# Reading a minibinder's interface with a GGDEF domain

The surface this binder covers is largely helical, with neighbouring loops and stretches of strand, and it mixes charged side chains with nonpolar ones. It belongs to a GGDEF domain-containing protein from Eubacteriales. All structures and binding effects here come from computation, and none should be taken as an experimental result.

Target sequence: MYNREGLIQNIEKALKEDKNKQGVDAFFILDLDHFKEINDFLGHGTGDQVLQNTAKILDQCFRKEDIVGRLGGDEFVLLIRRIDRIEAVHRMAKKLNESLCNTYEKDGQRIQISASIGIALGQAETESFEKLYEKADEALYEVKREQKNGYKIYEGQSRV

Starting binder, 90 residues: MILDGVKIEEYEEDGEKVKEYTLNNVKFILYEPVDYGDAYLLFMRIIKDGITNSFMLRLDPDFSAEKIVKIVKKVLNGEIDLNLEDILKV

This is the structural model for those sequences.
Amino acid sequence: MYNREGLIQNIEKALKEDKNKQGVDAFFILDLDHFKEINDFLGHGTGDQVLQNTAKILDQCFRKEDIVGRLGGDEFVLLIRRIDRIEAVHRMAKKLNESLCNTYEKDGQRIQISASIGIALGQAETESFEKLYEKADEALYEVKREQKNGYKIYEGQSRV
Amino acid sequence: MILDGVKIEEYEEDGEKVKEYTLNNVKFILYEPVDYGDAYLLFMRIIKDGITNSFMLRLDPDFSAEKIVKIVKKVLNGEIDLNLEDILKV
Repeated sequence: MYNREGLIQNIEKALKEDKNKQGVDAFFILDLDHFKEINDFLGHGTGDQVLQNTAKILDQCFRKEDIVGRLGGDEFVLLIRRIDRIEAVHRMAKKLNESLCNTYEKDGQRIQISASIGIALGQAETESFEKLYEKADEALYEVKREQKNGYKIYEGQSRV
Repeated sequence: MILDGVKIEEYEEDGEKVKEYTLNNVKFILYEPVDYGDAYLLFMRIIKDGITNSFMLRLDPDFSAEKIVKIVKKVLNGEIDLNLEDILKV
């Protein structure tokens, strides 16, 4: 898993390489819901465990050419390369969200962690990390504003 | 594939085919793999004593149905702890 600087550099490199002409790239931002509460009520040791478990799931589930990294705090990003169909992005996002739902307990206190996920699809029209991040972040904001614990794919363009 | 003493049910969940295996107090739920290019993403749920653990792992293109059956058997028999590392070793 990449740190912030390595993550941005690898995503920018990947976006410039047009090796797959039949798939879409999907950029995910994952934000752990209620992570502050884990730290506040269950302690930073438990918070570190939550982050480590999340990182392990992400590192073990995706291909070597997919880019997985942590921007800081409780925020993770993925660039998933060459997905054949948008339906696969929906299935992947749903299953990823469900795999990140876990309950943590210490001293009789229980807190359920979930994830909010914003997704931007990219290829010819989204060529930079900043553009993908902005679109995915807008989708993420809508998830967090409405109900958390879910995902949305960015749909911010008018279409005729 | 046939598993001795295991109850097998097939149904759909949100338009997705699901296989459910039950033995004693353990339920193993296997979802259709997600095809995403030259790999597959497999999602699984394991329910034991009312506790649900969910797992997602990458499958290489040469992944066989026999490996899936082996994972199911080991989980249902309690031979594997309910964690990702043990599942990956099968």

At the outset, the binder's Leu41 and Met56 lie against target Cys61, with Leu41 also reaching Met92. Binder Glu16 forms salt bridges with target Arg91 and Lys95. Each variant is made from, and compared with, the best design so far, which we call the parent sequence.

## L41F and L57I

Can you tell me whether L41F with L57I is likely to damage the interface?

Prediction: No, binding likely benefits a great deal.

Leu41, on a binder strand, touches target Cys61 and Met92, while its replacement Phe41 rests on Met92 alone. Binder position 57 trades a glancing contact with target Cys61 for one with Gln60. Nearby, binder Met56 now reaches Met92 too, although binder Tyr36 loses target Phe62. An aromatic ring suits methionine's flexible, sulfur-containing side chain, so better nonpolar packing is a plausible explanation, but neither change is tested alone. Both enter the parent sequence.

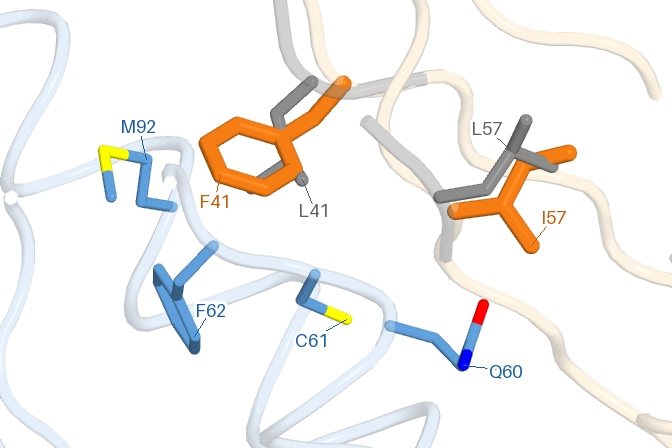
L41F and L57I near target Gln60, Cys61, Phe62 and Met92, with old side chains gray, new ones orange and target residues blue. These views use one predicted model apiece and draw its polar contacts as dashes; the description keeps to bonds found in a majority of the models.

## F43L

What impact would you expect F43L to have on binding strength?

Prediction: Binding strength falls sharply.

Phe43, on the same strand as Phe41, lies against target Lys95 and Glu98. Leu43 keeps both and adds Ser99, so the local contacts do not explain the drop. Elsewhere contacts are exchanged, with losses that include binder Tyr36's backbone hydrogen bond to target Arg63. Perhaps a flat ring seats the binder against this helix better than a branched chain does. The parent sequence keeps Phe43.

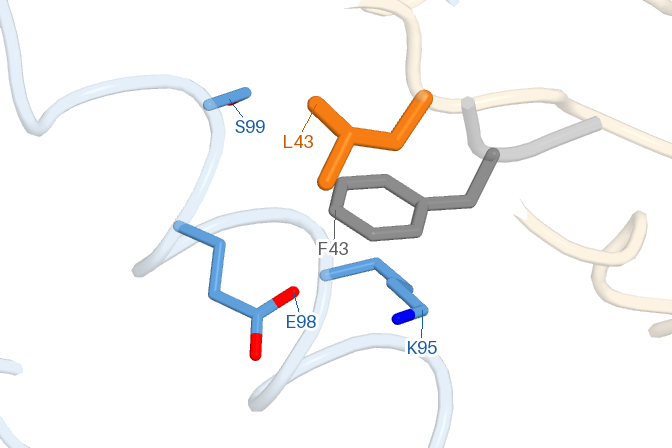
F43L beside target Lys95, Glu98 and Ser99.

## P33D and F55S

How would you categorise P33D with F55S: likely affinity-enhancing, affinity-reducing or affinity-neutral?

Prediction: Affinity-enhancing.

Both positions lie on binder strands. Pro33 has no lasting target contact, whereas Asp33 forms a salt bridge with target Arg91. Phe55 only grazes target Ser99, whereas Ser55 hydrogen-bonds to target Gln60. The binder also shifts, bringing its Asp35 into contact with target Asp84, Arg85 and Arg91, while its Glu16 and Asp38 lose salt bridges to target Lys95 and Arg63, respectively. Both new side chains suit their polar partners, though we cannot divide the credit. Both are carried forward.

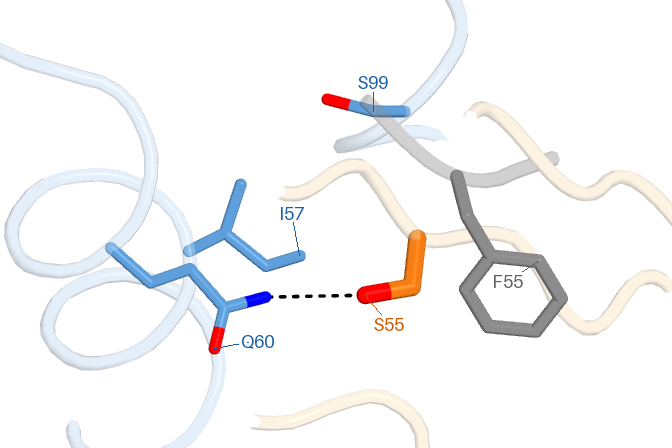
F55S with target Ile57, Gln60 and Ser99.

## Y36D and F43E

True or false: with Y36D and F43E, the binder is expected to bind less well than the parent sequence.

Prediction: True, and by a wide margin.

No reliable bound arrangement emerges, so we can only reason from what is removed. Tyr36, in a binder loop, hydrogen-bonds to target Arg63 and Asp66 and also leans on Ile80 and Met92. Binder Phe43 now lies over target Glu98 and Ser99. The variant replaces both rings with acids, probably sacrificing packing and placing negative charge near Asp66 and Glu98. Since replacing Phe43 is already costly alone, the share due to Y36D is unknown. Neither change is kept.

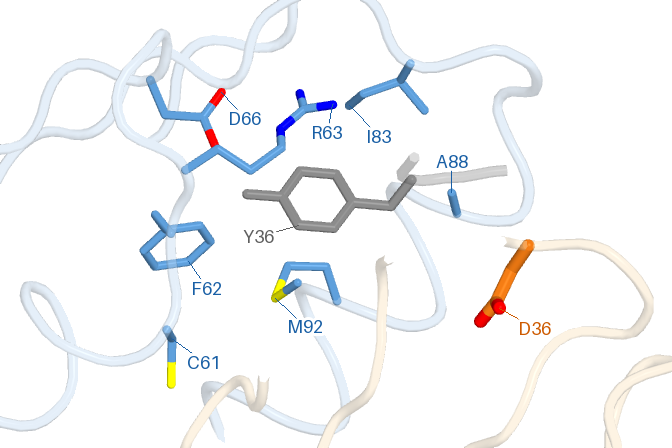
Y36D, laid onto the parent sequence's pose, among target residues including Arg63, Asp66 and Met92.

## V34H

Would you expect V34H to harm the interface?

Prediction: No, binding likely holds at about the same level.

Val34 sits in a binder loop and only brushes target Asp84, and His34 does the same. Binder Met56 picks up target Leu96 without evident benefit. With so little contact, position 34 seems able to accept a larger, more polar side chain. The parent sequence is unchanged.

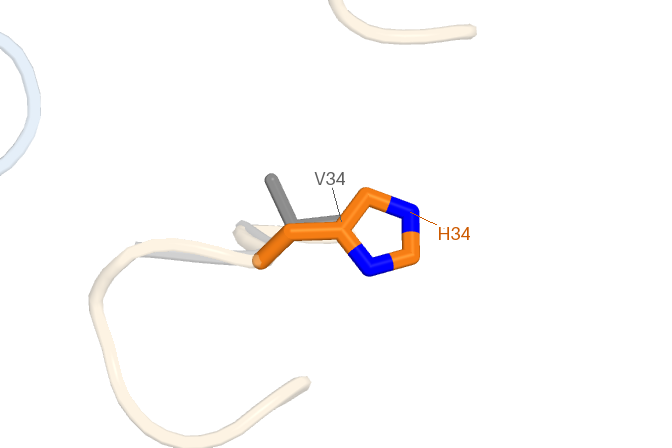
V34H, with no target residue near enough to be drawn.

## F43W and R58I

What should F43W with R58I do to predicted binding strength?

Prediction: Binding strength decreases greatly.

The variant has no dependable docked structure. In the parent sequence, Arg58 sits on a binder strand, pairs its backbone with that of target Gln60, hydrogen-bonds to the backbone of Phe62 and lies along Cys61 and Arg63. Isoleucine has neither arginine's reach nor its side-chain hydrogen-bond donors. Tryptophan, meanwhile, may be too bulky for Phe43's place over target Glu98 and Ser99. Either change could be responsible, and both are dropped.

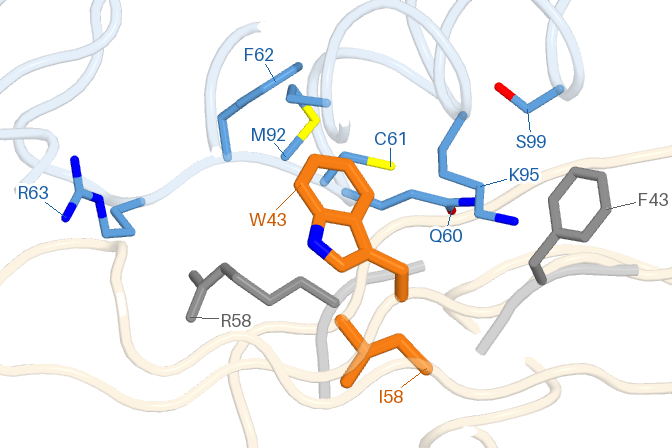
F43W and R58I, laid onto the parent sequence's pose, near target Gln60, Cys61, Phe62, Arg63, Lys95 and Ser99.

## F43N and S54Q

Where does F43N with S54Q belong: likely to enhance affinity, reduce it or leave it alone?

Prediction: Affinity-reducing.

Binder Asn43 retains only a faint touch on target Ser99, where Phe43 covers both Glu98 and Ser99. On the neighbouring strand, Gln54 preserves Ser54's contacts with target Ser99, Cys101 and Asn102 and adds a hydrogen bond to the backbone of Glu98. Binder Glu16 and Asp33 switch their salt bridges from target Arg91 to Lys95. Losing the phenyl ring is a reasonable suspect, given F43L, but this drop is milder and the pairing leaves Gln54's effect unresolved. The parent sequence stands.

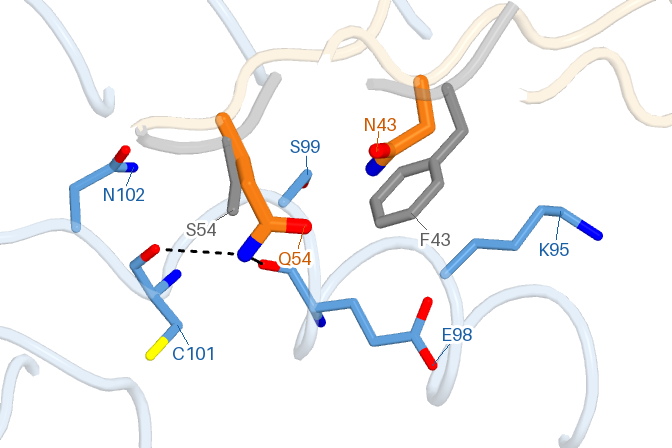
S54Q and F43N beside target Lys95, Glu98, Ser99, Cys101 and Asn102.

## S54V and L82E

True or false: S54V with L82E leaves the binder with weaker predicted binding than the parent sequence.

Prediction: True, it binds far less well.

No convincing complex is obtained. Binder Ser54 hydrogen-bonds to the backbone of target Cys101, which valine's side chain cannot do. Leu82, in a binder loop, bonds to target Gln60 through its backbone. Glutamate could in principle keep that bond, but its charge might unsettle the loop. The two effects cannot be separated, and neither change is retained.

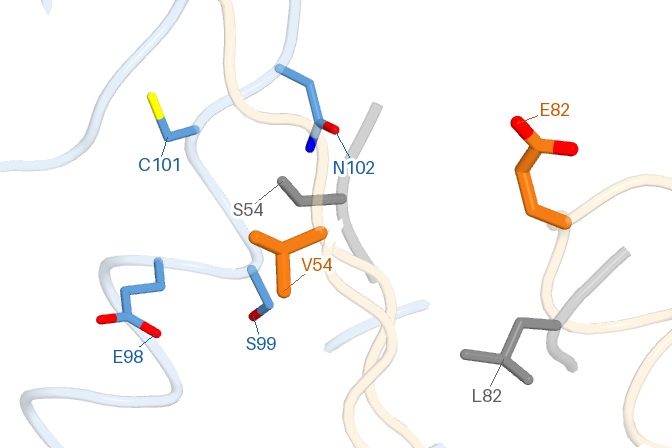
S54V and L82E, in a view showing target Glu98, Ser99, Cys101 and Asn102.

## D35W

Do you think D35W damages the modelled interface?

Prediction: Yes, binding likely suffers.

Asp35, in a binder loop, forms a salt bridge with target Arg91, touches Arg85 and makes a backbone hydrogen bond with Asp84, despite their like charges. Trp35 instead lies against target Ala88, Arg91 and Met92. Binder Asp33 also loses its bridge to Arg91, and binder Tyr36 loses Met92 and a hydrogen bond to the backbone of target Arg63. The added nonpolar contact apparently cannot repay the disrupted polar network. Asp35 stays.

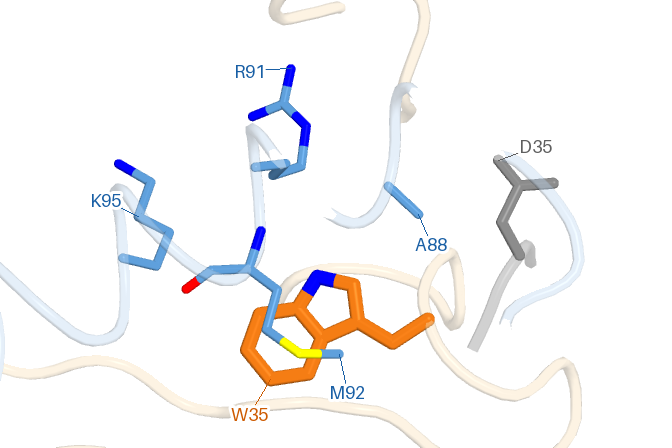
D35W near target Ala88, Arg91, Met92 and Lys95, with the old binder laid onto the new pose.

## L84K

How would you expect binding strength to respond to L84K?

Prediction: Binding strength increases.

Leu84, in a binder loop, skims target Gln60, and Lys84 merely skims target Lys56, so direct contact explains little. Around it, binder Phe41 gains target Cys61, binder Arg58 gains a hydrogen bond to that residue's backbone, and binder Leu82 moves its backbone bond from Gln60 to Lys56. The benefit may come indirectly, through a small reseating of the binder. Lys84 joins the parent sequence.

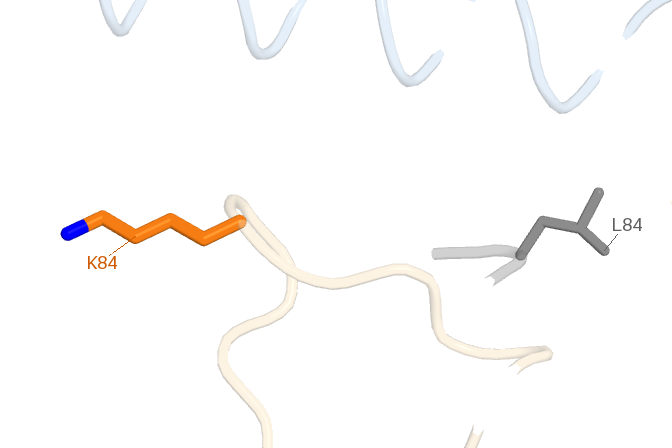
L84K, with the old binder laid onto the new pose and no target residue close enough to draw.

## D49E

Would you class D49E as likely affinity-enhancing, affinity-reducing or affinity-neutral?

Prediction: Essentially affinity-neutral.

Asp49, in a binder loop, hydrogen-bonds to target Arg110 through its backbone, and Glu49 does likewise. Lengthening the side chain preserves both that bond and the negative charge, which probably explains the indifference. The parent sequence keeps Asp49.

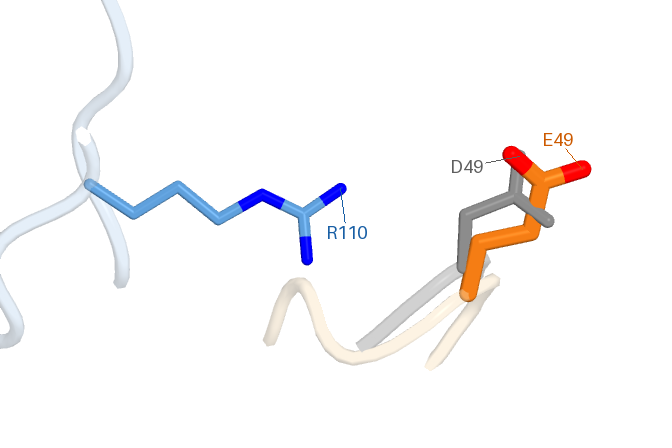
D49E beside target Arg110.

## D33E and S55N

True or false: with D33E and S55N, predicted binding no longer matches up to that of the parent sequence.

Prediction: True, it is much weaker.

The variant yields no trustworthy binding arrangement. In the parent sequence, Asp33 bridges target Arg91 and Lys95, while Ser55 nestles against target Ile57 and hydrogen-bonds to Gln60. Both changes keep the general chemistry but add size. The shifted pose may depend on short side chains here, though we cannot say which position matters. Both changes are set aside.

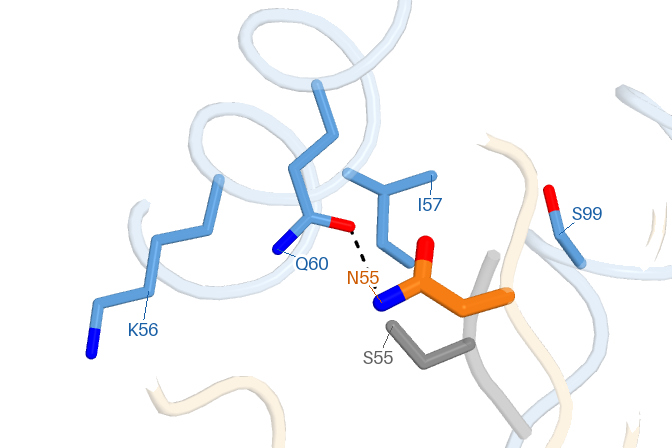
S55N among target Lys56, Ile57, Gln60 and Ser99.

## D86N

Can you say whether D86N is likely to hurt the interface?

Prediction: Yes, binding likely suffers badly.

Asp86, in a binder loop, has no consistent target contact, and Asn86 only just reaches target Gln60. Binder Arg58 loses its hydrogen bond to the backbone of target Cys61, but these small differences hardly account for so large an effect. The negative charge may help organise the binder itself, though that is conjecture. Asp86 is retained.

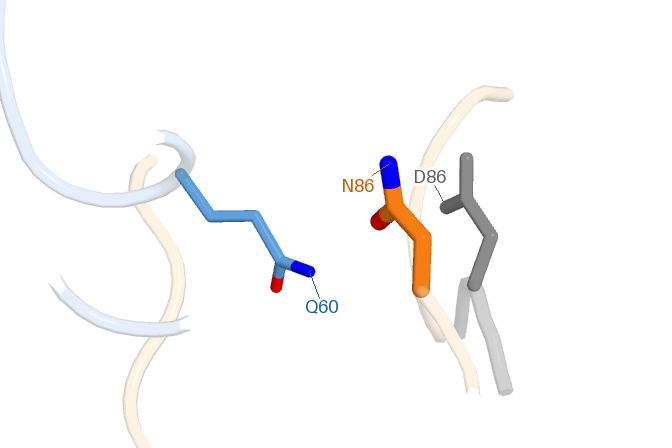
D86N near target Gln60.

## R58M

What effect on binding strength would you predict for R58M?

Prediction: Binding strength drops steeply.

No well-defined complex results. Binder Arg58 hydrogen-bonds to the backbones of target Cys61 and Phe62, besides pairing with Gln60 and lying along Arg63. Methionine is long and flexible but lacks the guanidinium group. This single change suggests that nonpolar reach is not enough, which also fits the Ile58 variant. Arg58 remains.

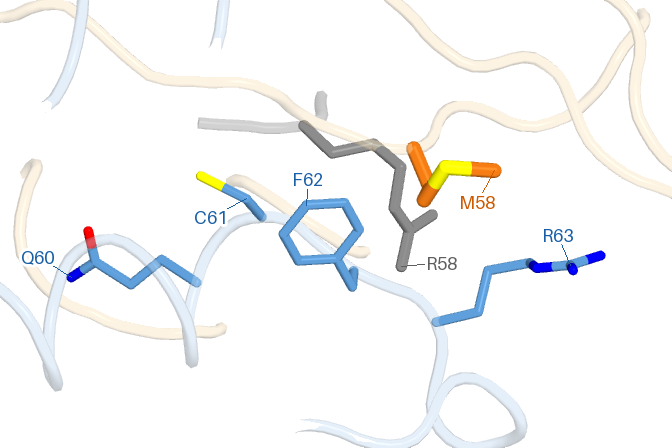
R58M beside target Gln60, Cys61, Phe62 and Arg63.

## Y31W

Which label would you predict for Y31W: affinity-enhancing, affinity-reducing or affinity-neutral?

Prediction: Affinity-neutral, or close to it.

Tyr31, on a binder strand, rests against target Lys95, and so does Trp31. Either ring can presumably cover the lysine's hydrocarbon stem. Binder Phe41 loses target Cys61 without apparent cost. The parent sequence keeps Tyr31.

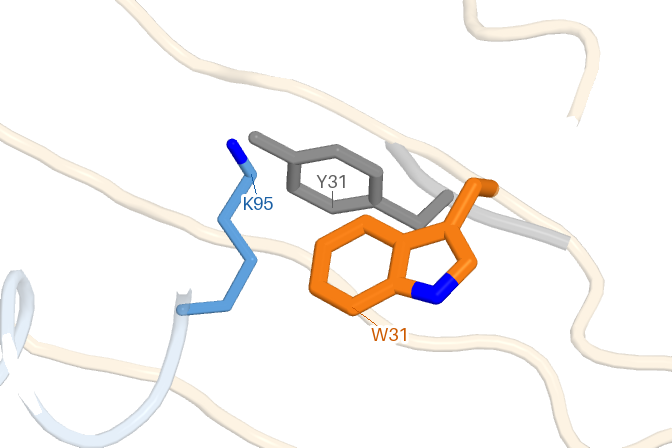
Y31W against target Lys95.

## What this target wants from a binder

The best design overall carries P33D, L41F, F55S, L57I and L84K. It is predicted to bind far better than the starting binder, with a confidently modelled interface.

Final sequence: MILDGVKIEEYEEDGEKVKEYTLNNVKFILYEDVDYGDAYFLFMRIIKDGITNSSMIRLDPDFSAEKIVKIVKKVLNGEIDLNKEDILKV

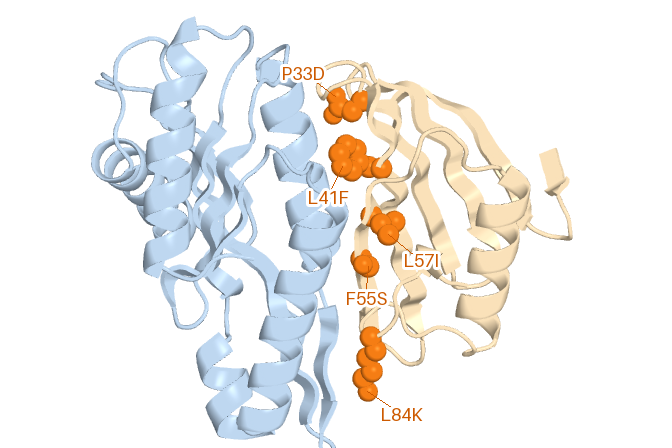
The whole final complex, with the target pale blue, the binder pale orange and side chains that differ from the start as orange spheres.

The predictions favor a nonpolar centre, with binder Phe41 and Met56 over target Cys61 and Met92, and binder Phe43 over target Glu98 and Ser99. Around it they favor hydrogen bonding, from binder Arg58 to the backbone of target Cys61 and Phe62, and from binder Tyr36 to target Arg63 and Asp66. Acids at binder positions 16, 33 and 35 meet the target's basic Arg91 and Lys95 patch, while small polar Ser54 and Ser55 meet target Cys101 and Gln60, respectively. Single changes support Phe43, Arg58 and Asp35 directly, whereas the case for the others rests on contacts or paired changes.

Lys84 and Asp86 are also favored, despite making little or no target contact, and binder positions 31, 34 and 49 tolerate the substitutions tried without gaining from them. The predictions argue against replacing Phe43, making position 58 nonpolar, putting a bulky ring at 35, neutralising Asp86, or enlarging positions 33 and 55 together.